# Reading an antibody interface on the histidine utilization repressor, substitution by substitution

The binder covers a compact patch of target surface made of helix faces and the short loops beside them. Part of the patch is greasy and aromatic, part is small and flat, and one edge is charged. The target is the histidine utilization repressor, a bacterial transcription factor that controls genes for histidine breakdown, and the binder is an antibody Fv. All structures and binding effects here are computed from models, and none has been tested in the lab.

Target sequence: MLPSRSAPVPFYEKVKQTISDNIASGVWRPHDRIPSEAELVAQFGFSRMTINRALRELTDEGLLVRLQGVGTFGGGTERAVRTV

Starting binder, heavy chain then light chain: VH: QVQLPESGPRLVKPSETLSLTCSVSGESISSEDYSWTWIRQHPGKGLEWIGNIDDRGNAFYSPSLKTRLTISIDTSKNQFYLRLNSATAADTAVYYCARNVLDQDEPGGRFRGFDVWGQGTTVTVSS VL: DIVMTQSPLSLPVTPGEPASISCRSSQSSPIYEDFNNLDWYLQKPGQSPQLLIYLVSNRFSGVPDRFSGSGSGTYFTLKISRVEAEDVGVYYCMQLFDGLYTFGQGTKVEIK

Folding the sequences together gives this model.
């Protein structure tokens, strides 16, 4: 019998990973405006609390920059573009 | 326990505005865990999403209806509304309101979808 | 822009037999596919629709375990292991993609 110990990945972690991947793949470039909190809620179907936590953690990690009254932007990390 | 009755005129003349109200009872409409939704069903046809609105008034619309459509919310009345301008016979349908549960990380809150629906109200657009 | 195509559109069944309904999305994107935002609804005769399955495979509260969902990407399946008389109605898949909710055309399940 194989043990079943996987817990679901928290939704805020899935949102964080998706935003990180979009920056790494070049969908969002450094300093691009990403969708607003309300737009992310609508686009992904997660609660506002879940989206807010994901954005806050990415901002704390330096991947995003929040500019009060302007929006949330990619932080200019080097991971936004990758070449082989 | 939660109920979402739809109300409004059953007959609308062509070119006039189709206006409906959804009255939410059994809970507060003000929650960051939900969006409030209009869906319609044409006679003998399937379901069509119209649009939704959150408790802060951010509305999102089906592209096919967007130019004629306004969805609004009044949290003090615990109601949300549908306005569809320039009605035509193609707008004849049963109109439903529904609660859309958004995905959340809280214990016991890991479901999503349109979990509560109104009974539906038939609107006919005819001369 | 998104079309959800269900098959079959009409499904007569004998009680006790299995039933299977497929749903295919015309759109895929790496941004949204990881979330698998595909749900299933049932509209019984004369009733409002009701949620059956959310996020591909999760049964909503009170839904019998004879209902199961599976799939990923652009192709999804709802199965009823043993159809009962109360299972008749129209089944809809629905995908949330890029803020848009799109229903399939519906599959009418009826007892033959």
């Amino acid at each position: 019998m194989l043990p079943s110990r996987s817990a679901p990945v928290p939704f805020y972690e899935k949102v964080k990973q998706t935003i990180s991947d979009n920056i790494a793949s070049g969908v969002w470039r450094p300093h691009d405006r990403i969708p607003s909190e309300a737009e992310l809620v609508a686009q992904f179907g997660f609660s506002r609390m879940t989206i807010n936590r994901a954005l806050r953690e990415l901002t704390d990690e330096g991947l995003l920059v929040r500019l009060q009254g302007v929006g949330t932007f990619g932080g200019g990390t080097e991971r936004a573009v990758r070449t082989v | 326990q939660v109920q979402l009755p739809e109300s409004g005129p059953r007959l609308v003349k062509p070119s006039e505005t189709l206006s409906l109200t959804c009255s939410v009872s059994g809970e507060s409409i003000s929650s960051e865990d939900y969006s409030w939704t209009w869906i319609r069903q044409h006679p003998g046809k399937g379901l069509e999403w119209i649009g939704n609105i959150d408790d802060r008034g951010n509305a999102f619309y089906s592209p096919s209806l967007k130019t004629r459509l306004t969805i609004s919310i009044d949290t003090s009345k615990n109601q949300f509304y549908l306005r569809l301008n320039s009605a035509t016979a193609a707008d004849t349908a049963v109109y439903y309101c529904a609660r859309n549960v958004l995905d959340q990380d809280e214990p016991g809150g890991r479901f999503r979808g349109f979990d509560v629906w109104g009974q539906g109200t038939t609107v006919t657009v005819s001369s | 822009d998104i079309v959800m195509t269900q098959s079959p559109l009409s499904l007569p069944v004998t009680p006790g037999e299995p039933a299977s309904i497929s749903c295919r999305s015309s759109q895929s994107s790496p941004i949204y596919e990881d979330f698998n935002n595909l749900d299933w609804y049932l509209q019984k005769p004369g009733q409002s629709p009701q949620l059956l399955i959310y996020l591909v495979s999760n049964r909503f509260s009170g839904v019998p375990d004879r209902f199961s969902g599976s799939g990923s990407g652009t192709y999804f399946t709802l199965k009823i292991s043993r159809v009962e008389a109360e299972d008749v109605g129209v089944y809809y898949c629905m995908q949330l993609f890029d803020g848009l909710y799109t229903f399939g055309q519906g599959t009418k399940v009826e007892i033959k």

Residues are numbered sequentially along each chain, not by an antibody scheme.

In the starting model, the heavy chain handles the charged edge. Its Glu32 and Asp55 form salt bridges with target Arg48, and its Arg56 pairs with target Glu37. Heavy-chain Leu102 lies against target Gly45, Phe46 and Ser47, while Asp103 and Asp105 sit near target Phe11. Light-chain Phe35 rests on target Lys14, Phe44 and Phe46. Each round below is compared with the baseline, meaning the best design so far.

## Light-chain Tyr32 to Trp, with light-chain Gly99 to Ala

When light-chain Tyr32 to Trp and Gly99 to Ala are introduced into the baseline, predicted binding improves, and both are carried forward. Tyr32, in CDR-L1, only grazes target Phe44, whereas Trp32 rests on target Lys14, Phe44 and Phe46. In CDR-L3, Ala99 makes firmer contact with target Ala42 and Gln43 than Gly99 did. The larger aromatic surface of Trp probably suits the phenylalanines, but the round doesn't separate the two substitutions.

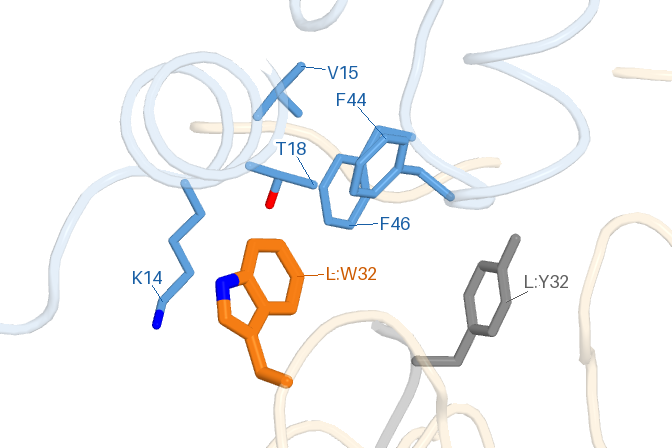
Light-chain Tyr32 to Trp near target Lys14, Val15, Thr18, Phe44 and Phe46, with the old side chain in gray, the new one in orange and the target's residues in blue. Only one of the repeated predictions is pictured each time, with dashes for its possible hydrogen bonds; only those that persist from model to model count as bonds in the text.

## Heavy-chain Glu32 to Ala, with heavy-chain Asp103 to His

If heavy-chain Glu32 to Ala and Asp103 to His are applied together, binding is predicted to go up, and both join the baseline. In CDR-H1, Ala32 keeps the backbone-to-backbone hydrogen bond with target Arg48 and adds a backbone hydrogen bond to target Ser47. In CDR-H3, His103 still touches target Phe11 and Phe46, now reaches Gly45, and keeps its backbone bonds with Gly45 and Ser47. The contacts change little, so they only partly account for the gain.

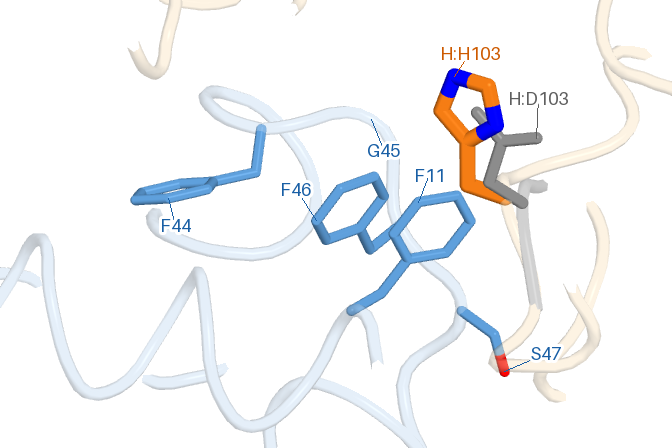
Heavy-chain Asp103 to His beside target Phe11, Phe44, Gly45, Phe46 and Ser47.

## Heavy-chain Gln104 to Ser, with light-chain Trp32 to Tyr

Here heavy-chain Gln104 to Ser and light-chain Trp32 to Tyr lower predicted binding by a large margin, and the baseline stays as it was. Trp32 had been resting on target Phe11, Lys14 and Phe46, while Tyr32 only grazes Phe11. Gln104, in CDR-H3, had light contact with target Phe11, Ser47 and Thr50, and Ser104 has none that lasts. The loss of Trp's broad aromatic surface is a likely contributor, but the binder also settles in a different pose, so the blame can't be divided.

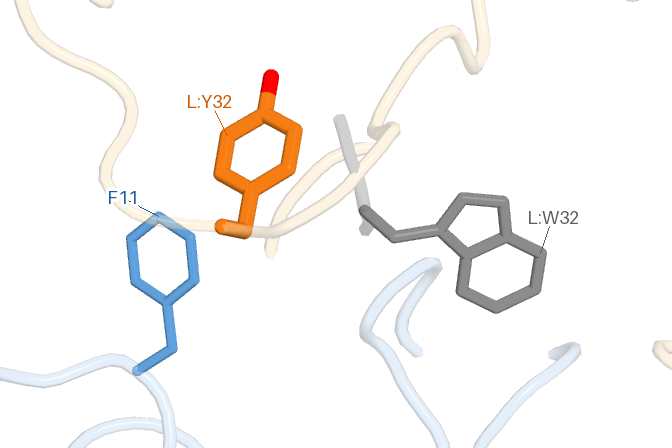
Light-chain Trp32 to Tyr near target Phe11.

## Heavy-chain His103 to Gly, with light-chain Leu55 to Tyr

Entry note: the variant with heavy-chain His103 to Gly and light-chain Leu55 to Tyr is predicted to bind the target more tightly than the baseline, and it becomes the new one. Gly103 gives up the side-chain contacts with target Phe11, Gly45 and Phe46 but keeps the backbone hydrogen bonds with Gly45 and Ser47. In CDR-L2, Leu55 had no steady partner, and Tyr55 now lies against Phe11. That aromatic contact may make up for the lost histidine, though the two changes came together.

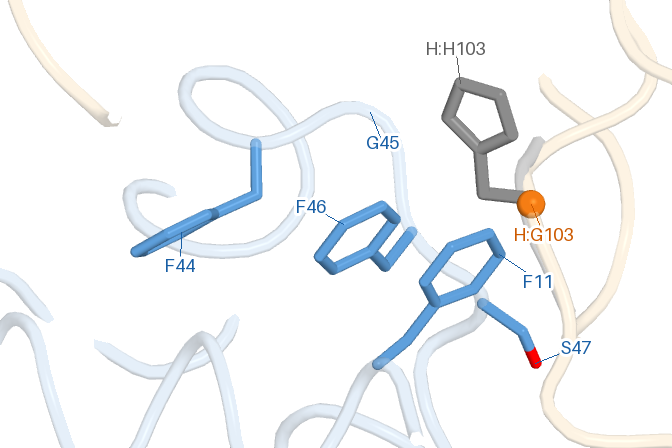
Heavy-chain His103 to Gly beside target Phe11, Phe44, Gly45, Phe46 and Ser47.

## Heavy-chain Leu102 to His, with heavy-chain Asp105 to Gln

As a result of heavy-chain Leu102 to His and Asp105 to Gln, predicted affinity decreases, and neither is kept. His102 holds Leu102's contacts with target Gly45, Phe46 and Ser47 and adds Val41. Asp105 is different: its side chain hydrogen-bonds to the backbone of target Phe11 and Tyr12, and it also bonds with Thr50. Gln105 keeps only contact with Tyr12. Heavy-chain Ala32 and Asp33 also lose their hydrogen bonds to Ser47. The missing polar contacts probably explain much of the drop.

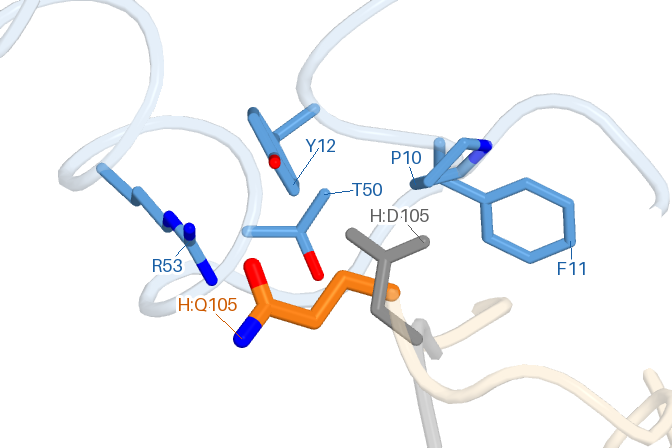
Heavy-chain Asp105 to Gln near target Pro10, Phe11, Tyr12, Thr50 and Arg53.

## Heavy-chain Gly103 to Arg, with light-chain Tyr55 to Phe

Once heavy-chain Gly103 to Arg and light-chain Tyr55 to Phe are introduced, the predicted interaction weakens, and the baseline stands. Arg103 keeps the backbone bonds with target Gly45 and Ser47 and gains contact with Phe11 and Phe46. Phe55, however, loses Tyr55's hold on Phe11. Phe differs from Tyr only by lacking the polar hydroxyl, so that group may help keep the ring in place, but the arginine could equally be at fault.

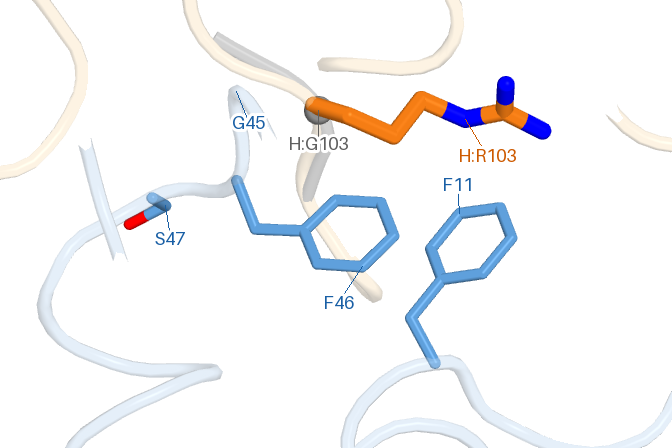
Heavy-chain Gly103 to Arg near target Phe11, Gly45, Phe46 and Ser47.

## Heavy-chain Leu102 to Trp, with light-chain Leu96 to Gly

When heavy-chain Leu102 to Trp and light-chain Leu96 to Gly enter the baseline, binding is predicted to decline sharply, so both are dropped. Leu102 fits against target Gly45, Phe46 and Ser47. Leu96, in CDR-L3, makes only light contact with target Ala42, Gln43, Phe44 and Gly45. With both replaced, the model no longer places the binder reliably, so there are no new contacts worth interpreting. Trp is much bulkier than Leu and may not fit, but that remains a guess.

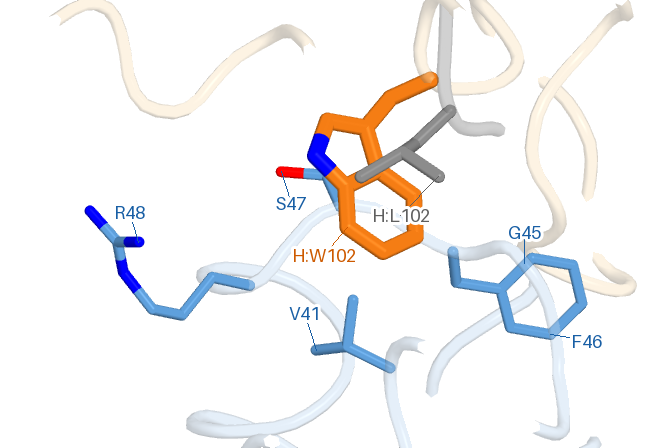
Heavy-chain Leu102 to Trp, shown in the earlier design's pose near target Val41, Gly45, Phe46, Ser47 and Arg48.

## Heavy-chain Gly103 to Leu, with light-chain Tyr55 to Phe

If heavy-chain Gly103 to Leu and light-chain Tyr55 to Phe are applied, predicted binding goes down, and the baseline is unchanged. Leu103 gains target Phe11 and Phe46 while keeping the backbone bonds with Gly45 and Ser47, and Phe55 again has no steady contact with Phe11. Arg and Leu are chemically very different at 103, yet both fare worse alongside Phe55. That fits a useful role for Tyr55, a preference for Gly103, or both.

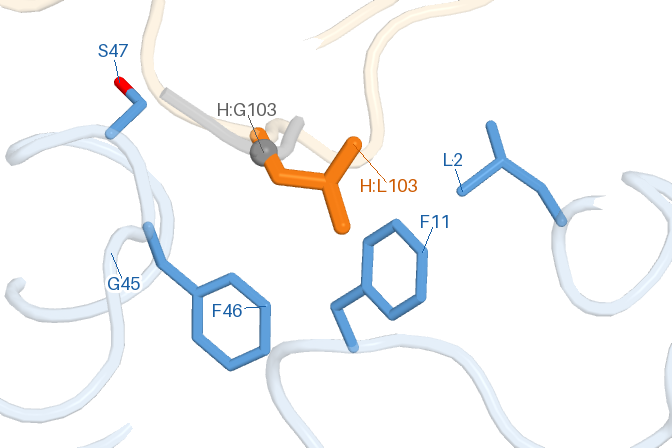
Heavy-chain Gly103 to Leu near target Leu2, Phe11, Gly45, Phe46 and Ser47.

## Heavy-chain Ala32 to Asn, with heavy-chain Asp33 to Arg

Here heavy-chain Ala32 to Asn and Asp33 to Arg keep predicted binding about steady, and the baseline is retained. Asn32 keeps the backbone pairing with target Arg48 and adds another hydrogen bond to it, but loses the backbone bond to Ser47 and the contact with Met49. Arg33 gives up Asp33's hydrogen bond with Ser47. Heavy-chain Gln104 now bonds with Ser47 instead, while Asp105 loses Thr50. Polar gains and losses seem roughly to cancel.

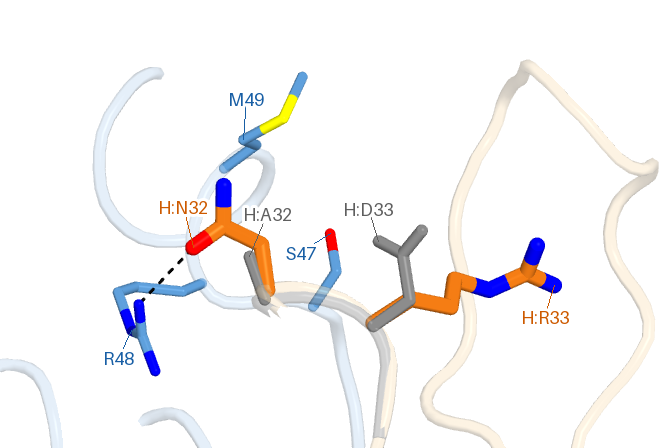
Heavy-chain Ala32 to Asn and Asp33 to Arg near target Ser47, Arg48 and Met49.

## Light-chain Ile31 to Phe, with light-chain Phe35 to Leu

Entry note: the variant with light-chain Ile31 to Phe and Phe35 to Leu is predicted to bind about as tightly as the baseline, which is retained. Both residues are in CDR-L1. Phe31 turns a passing touch on target Thr18 and Phe44 into firmer contact, and Leu35 still reaches Phe11, Lys14 and Phe46. Both substitutions leave hydrophobic side chains facing a hydrophobic area, which probably explains the small effect.

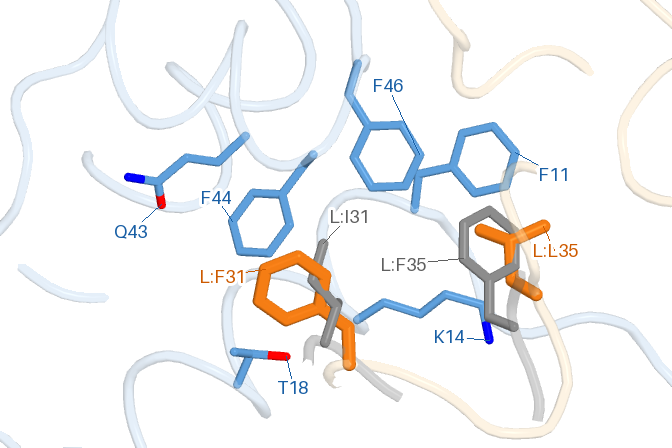
Light-chain Phe35 to Leu and Ile31 to Phe near target Phe11, Lys14, Thr18, Gln43, Phe44 and Phe46.

## Heavy-chain Gly103 to Asn, with heavy-chain Asp105 to Asn

As a result of heavy-chain Gly103 to Asn and Asp105 to Asn, predicted affinity decreases by a large margin, and neither is carried forward. Asn103 keeps its backbone bonds and touches target Phe46. Asn105 still bonds to the backbone of Tyr12 but loses the bond to Phe11's backbone and the contact with Pro10 and Phe11. The pose shifts, and heavy-chain Ala32 and Asp33 lose Ser47 while light-chain Tyr55 loses Phe11. Removing Asp105's negative charge may contribute, as it may have with Gln105.

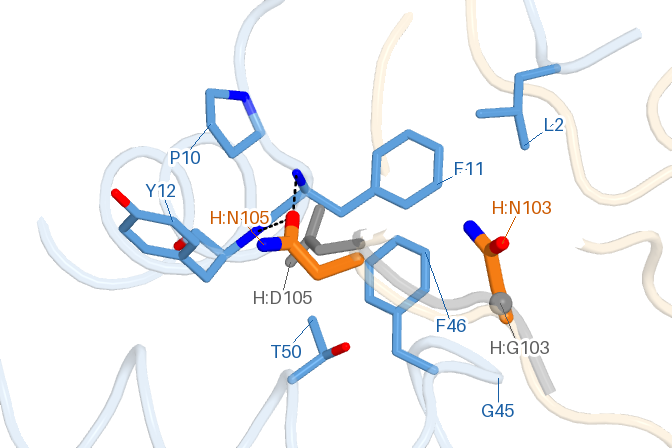
Heavy-chain Asp105 to Asn and Gly103 to Asn near target Leu2, Pro10, Phe11, Tyr12, Gly45, Phe46 and Thr50.

## Heavy-chain Leu102 to Tyr, with light-chain Tyr55 to Ile

Once heavy-chain Leu102 to Tyr and light-chain Tyr55 to Ile are introduced, the predicted interaction weakens, and the baseline stays. Locally little is lost: Tyr102 keeps Leu102's contacts and adds target Val41, and Ile55 still meets Phe11. Heavy-chain Asp54 even gains a salt bridge with Arg48. But Ala32 loses its backbone bonds to Ser47 and Arg48, and Asp33 loses its bond with Ser47. Those polar losses may outweigh the gains.

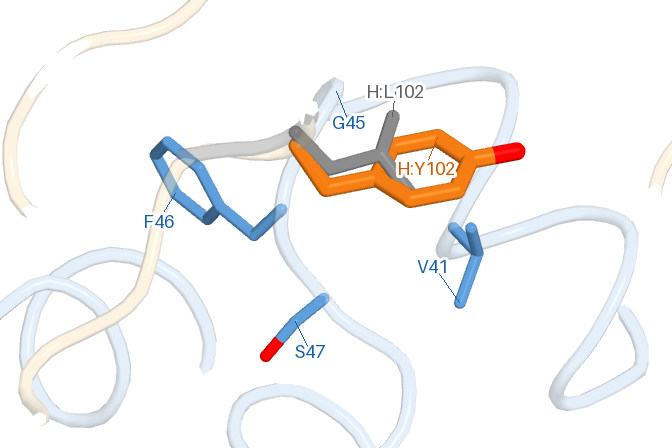
Heavy-chain Leu102 to Tyr near target Val41, Gly45, Phe46 and Ser47.

## Light-chain Asp34 to Gly, with light-chain Ala99 to Gly

When light-chain Asp34 to Gly and Ala99 to Gly are introduced into the baseline, predicted binding holds about steady, and neither is adopted. Position 34 has no steady target contact before or after. Gly99 touches target Ala42 and Gln43 more lightly than Ala99, as expected from its smaller size. Ala99 therefore seems to add little here, which hints that Trp32 did more of the work when the two arrived together.

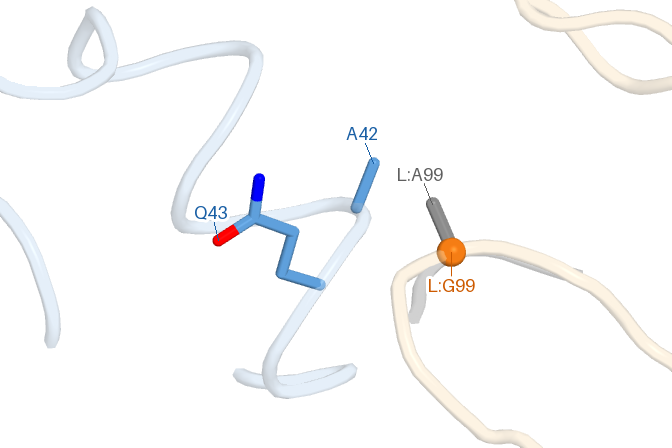
Light-chain Ala99 to Gly near target Ala42 and Gln43.

## Heavy-chain Asp33 to Pro, with light-chain Ala99 to Leu

If heavy-chain Asp33 to Pro and light-chain Ala99 to Leu are applied, binding is predicted to go down by a large margin, and the baseline stands. Leu99 meets the same target residues as Ala99, Ala42 and Gln43. Pro33 touches Ser47 but can't replace Asp33's hydrogen bond. Since Arg33 also lost that bond without a clear penalty, its absence alone is a poor explanation. The pose shifts too, and heavy-chain Ala32 loses its contacts with Ser47 and Arg48; which substitution causes this is unresolved.

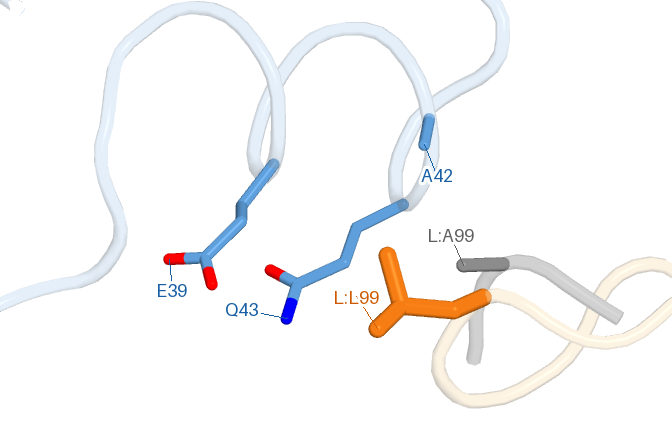
Light-chain Ala99 to Leu near target Glu39, Ala42 and Gln43.

## Heavy-chain Asp54 to Leu, with light-chain Phe35 to Trp

Here heavy-chain Asp54 to Leu and light-chain Phe35 to Trp keep predicted binding about steady, so the baseline remains. In CDR-H2, Asp54 only skims target Ala38, while Leu54 settles on Ala38 and Val41. Trp35 stays on Phe11 but loses Lys14 and Phe46. A hydrophobic gain on one side may offset a loss on the other.

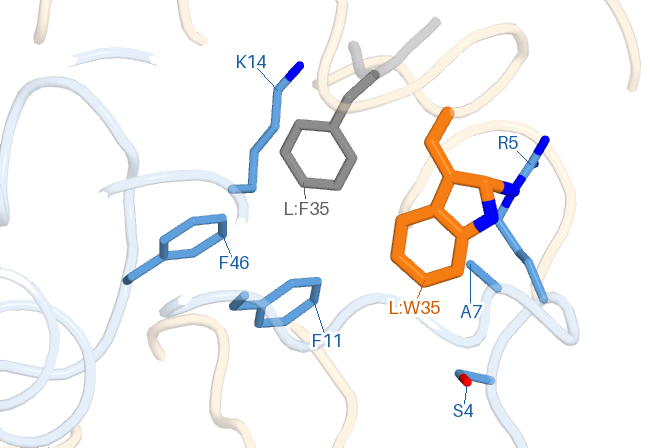
Light-chain Phe35 to Trp near target Ser4, Arg5, Ala7, Phe11, Lys14 and Phe46.

## The overall best design

The best design is the one carrying heavy-chain Ala32 and Gly103 with light-chain Trp32, Tyr55 and Ala99. It is predicted to bind far better than the starting binder.

Final binder, heavy chain then light chain: VH: QVQLPESGPRLVKPSETLSLTCSVSGESISSADYSWTWIRQHPGKGLEWIGNIDDRGNAFYSPSLKTRLTISIDTSKNQFYLRLNSATAADTAVYYCARNVLGQDEPGGRFRGFDVWGQGTTVTVSS VL: DIVMTQSPLSLPVTPGEPASISCRSSQSSPIWEDFNNLDWYLQKPGQSPQLLIYYVSNRFSGVPDRFSGSGSGTYFTLKISRVEAEDVGVYYCMQLFDALYTFGQGTKVEIK

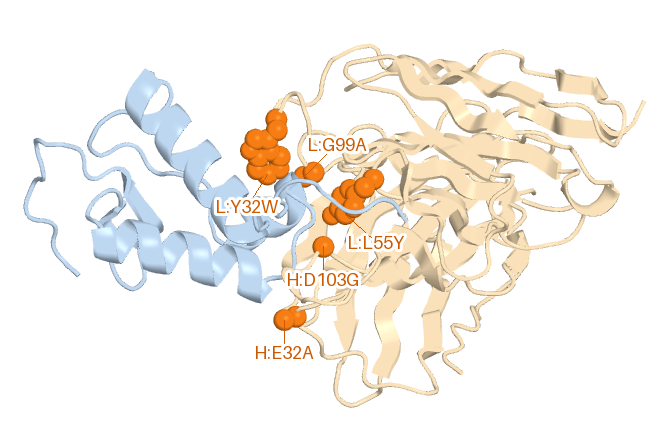
The whole final complex, with the target in pale blue, the binder in pale orange and the side chains that differ from the start as orange spheres.

## What this target wants from a binder

The predictions favor aromatic light-chain residues over the target's Phe11, Phe44 and Phe46. Trp32 is the best supported: gaining it accompanies an improvement and losing it a large drop, though never in isolation. Tyr55 looks useful against Phe11, and Phe55 and Ile55 appear only in weaker variants. Position 35 accepts Phe, Leu or Trp, so a hydrophobic side chain seems to be enough.

On the heavy chain, keep Asp105, whose side chain bonds to the backbone of Phe11 and Tyr12. Both neutral replacements come with losses, always beside another substitution. Leu102 suits the strip from Gly45 to Ser47, and His, Trp and Tyr all appear in weaker variants. At 103, the backbone bonds persist with every residue tried, so Gly is sufficient, and adding side-chain contact there doesn't bring a predicted gain over it.

Near Arg48 and Ser47, the backbone contacts of position 32 deserve protection. The small Ala works, and Asn is tolerated. Asp55 and Arg56 supply salt bridges to Arg48 and Glu37, but neither was varied, so their importance is untested even in the models. Position 99 faces Ala42 and Gln43, where Gly and Ala look nearly interchangeable. Above all, avoid trading Asp105 for a neutral residue or Trp32 for a smaller ring, and be wary of proline at 33: its one appearance coincides with a large predicted loss.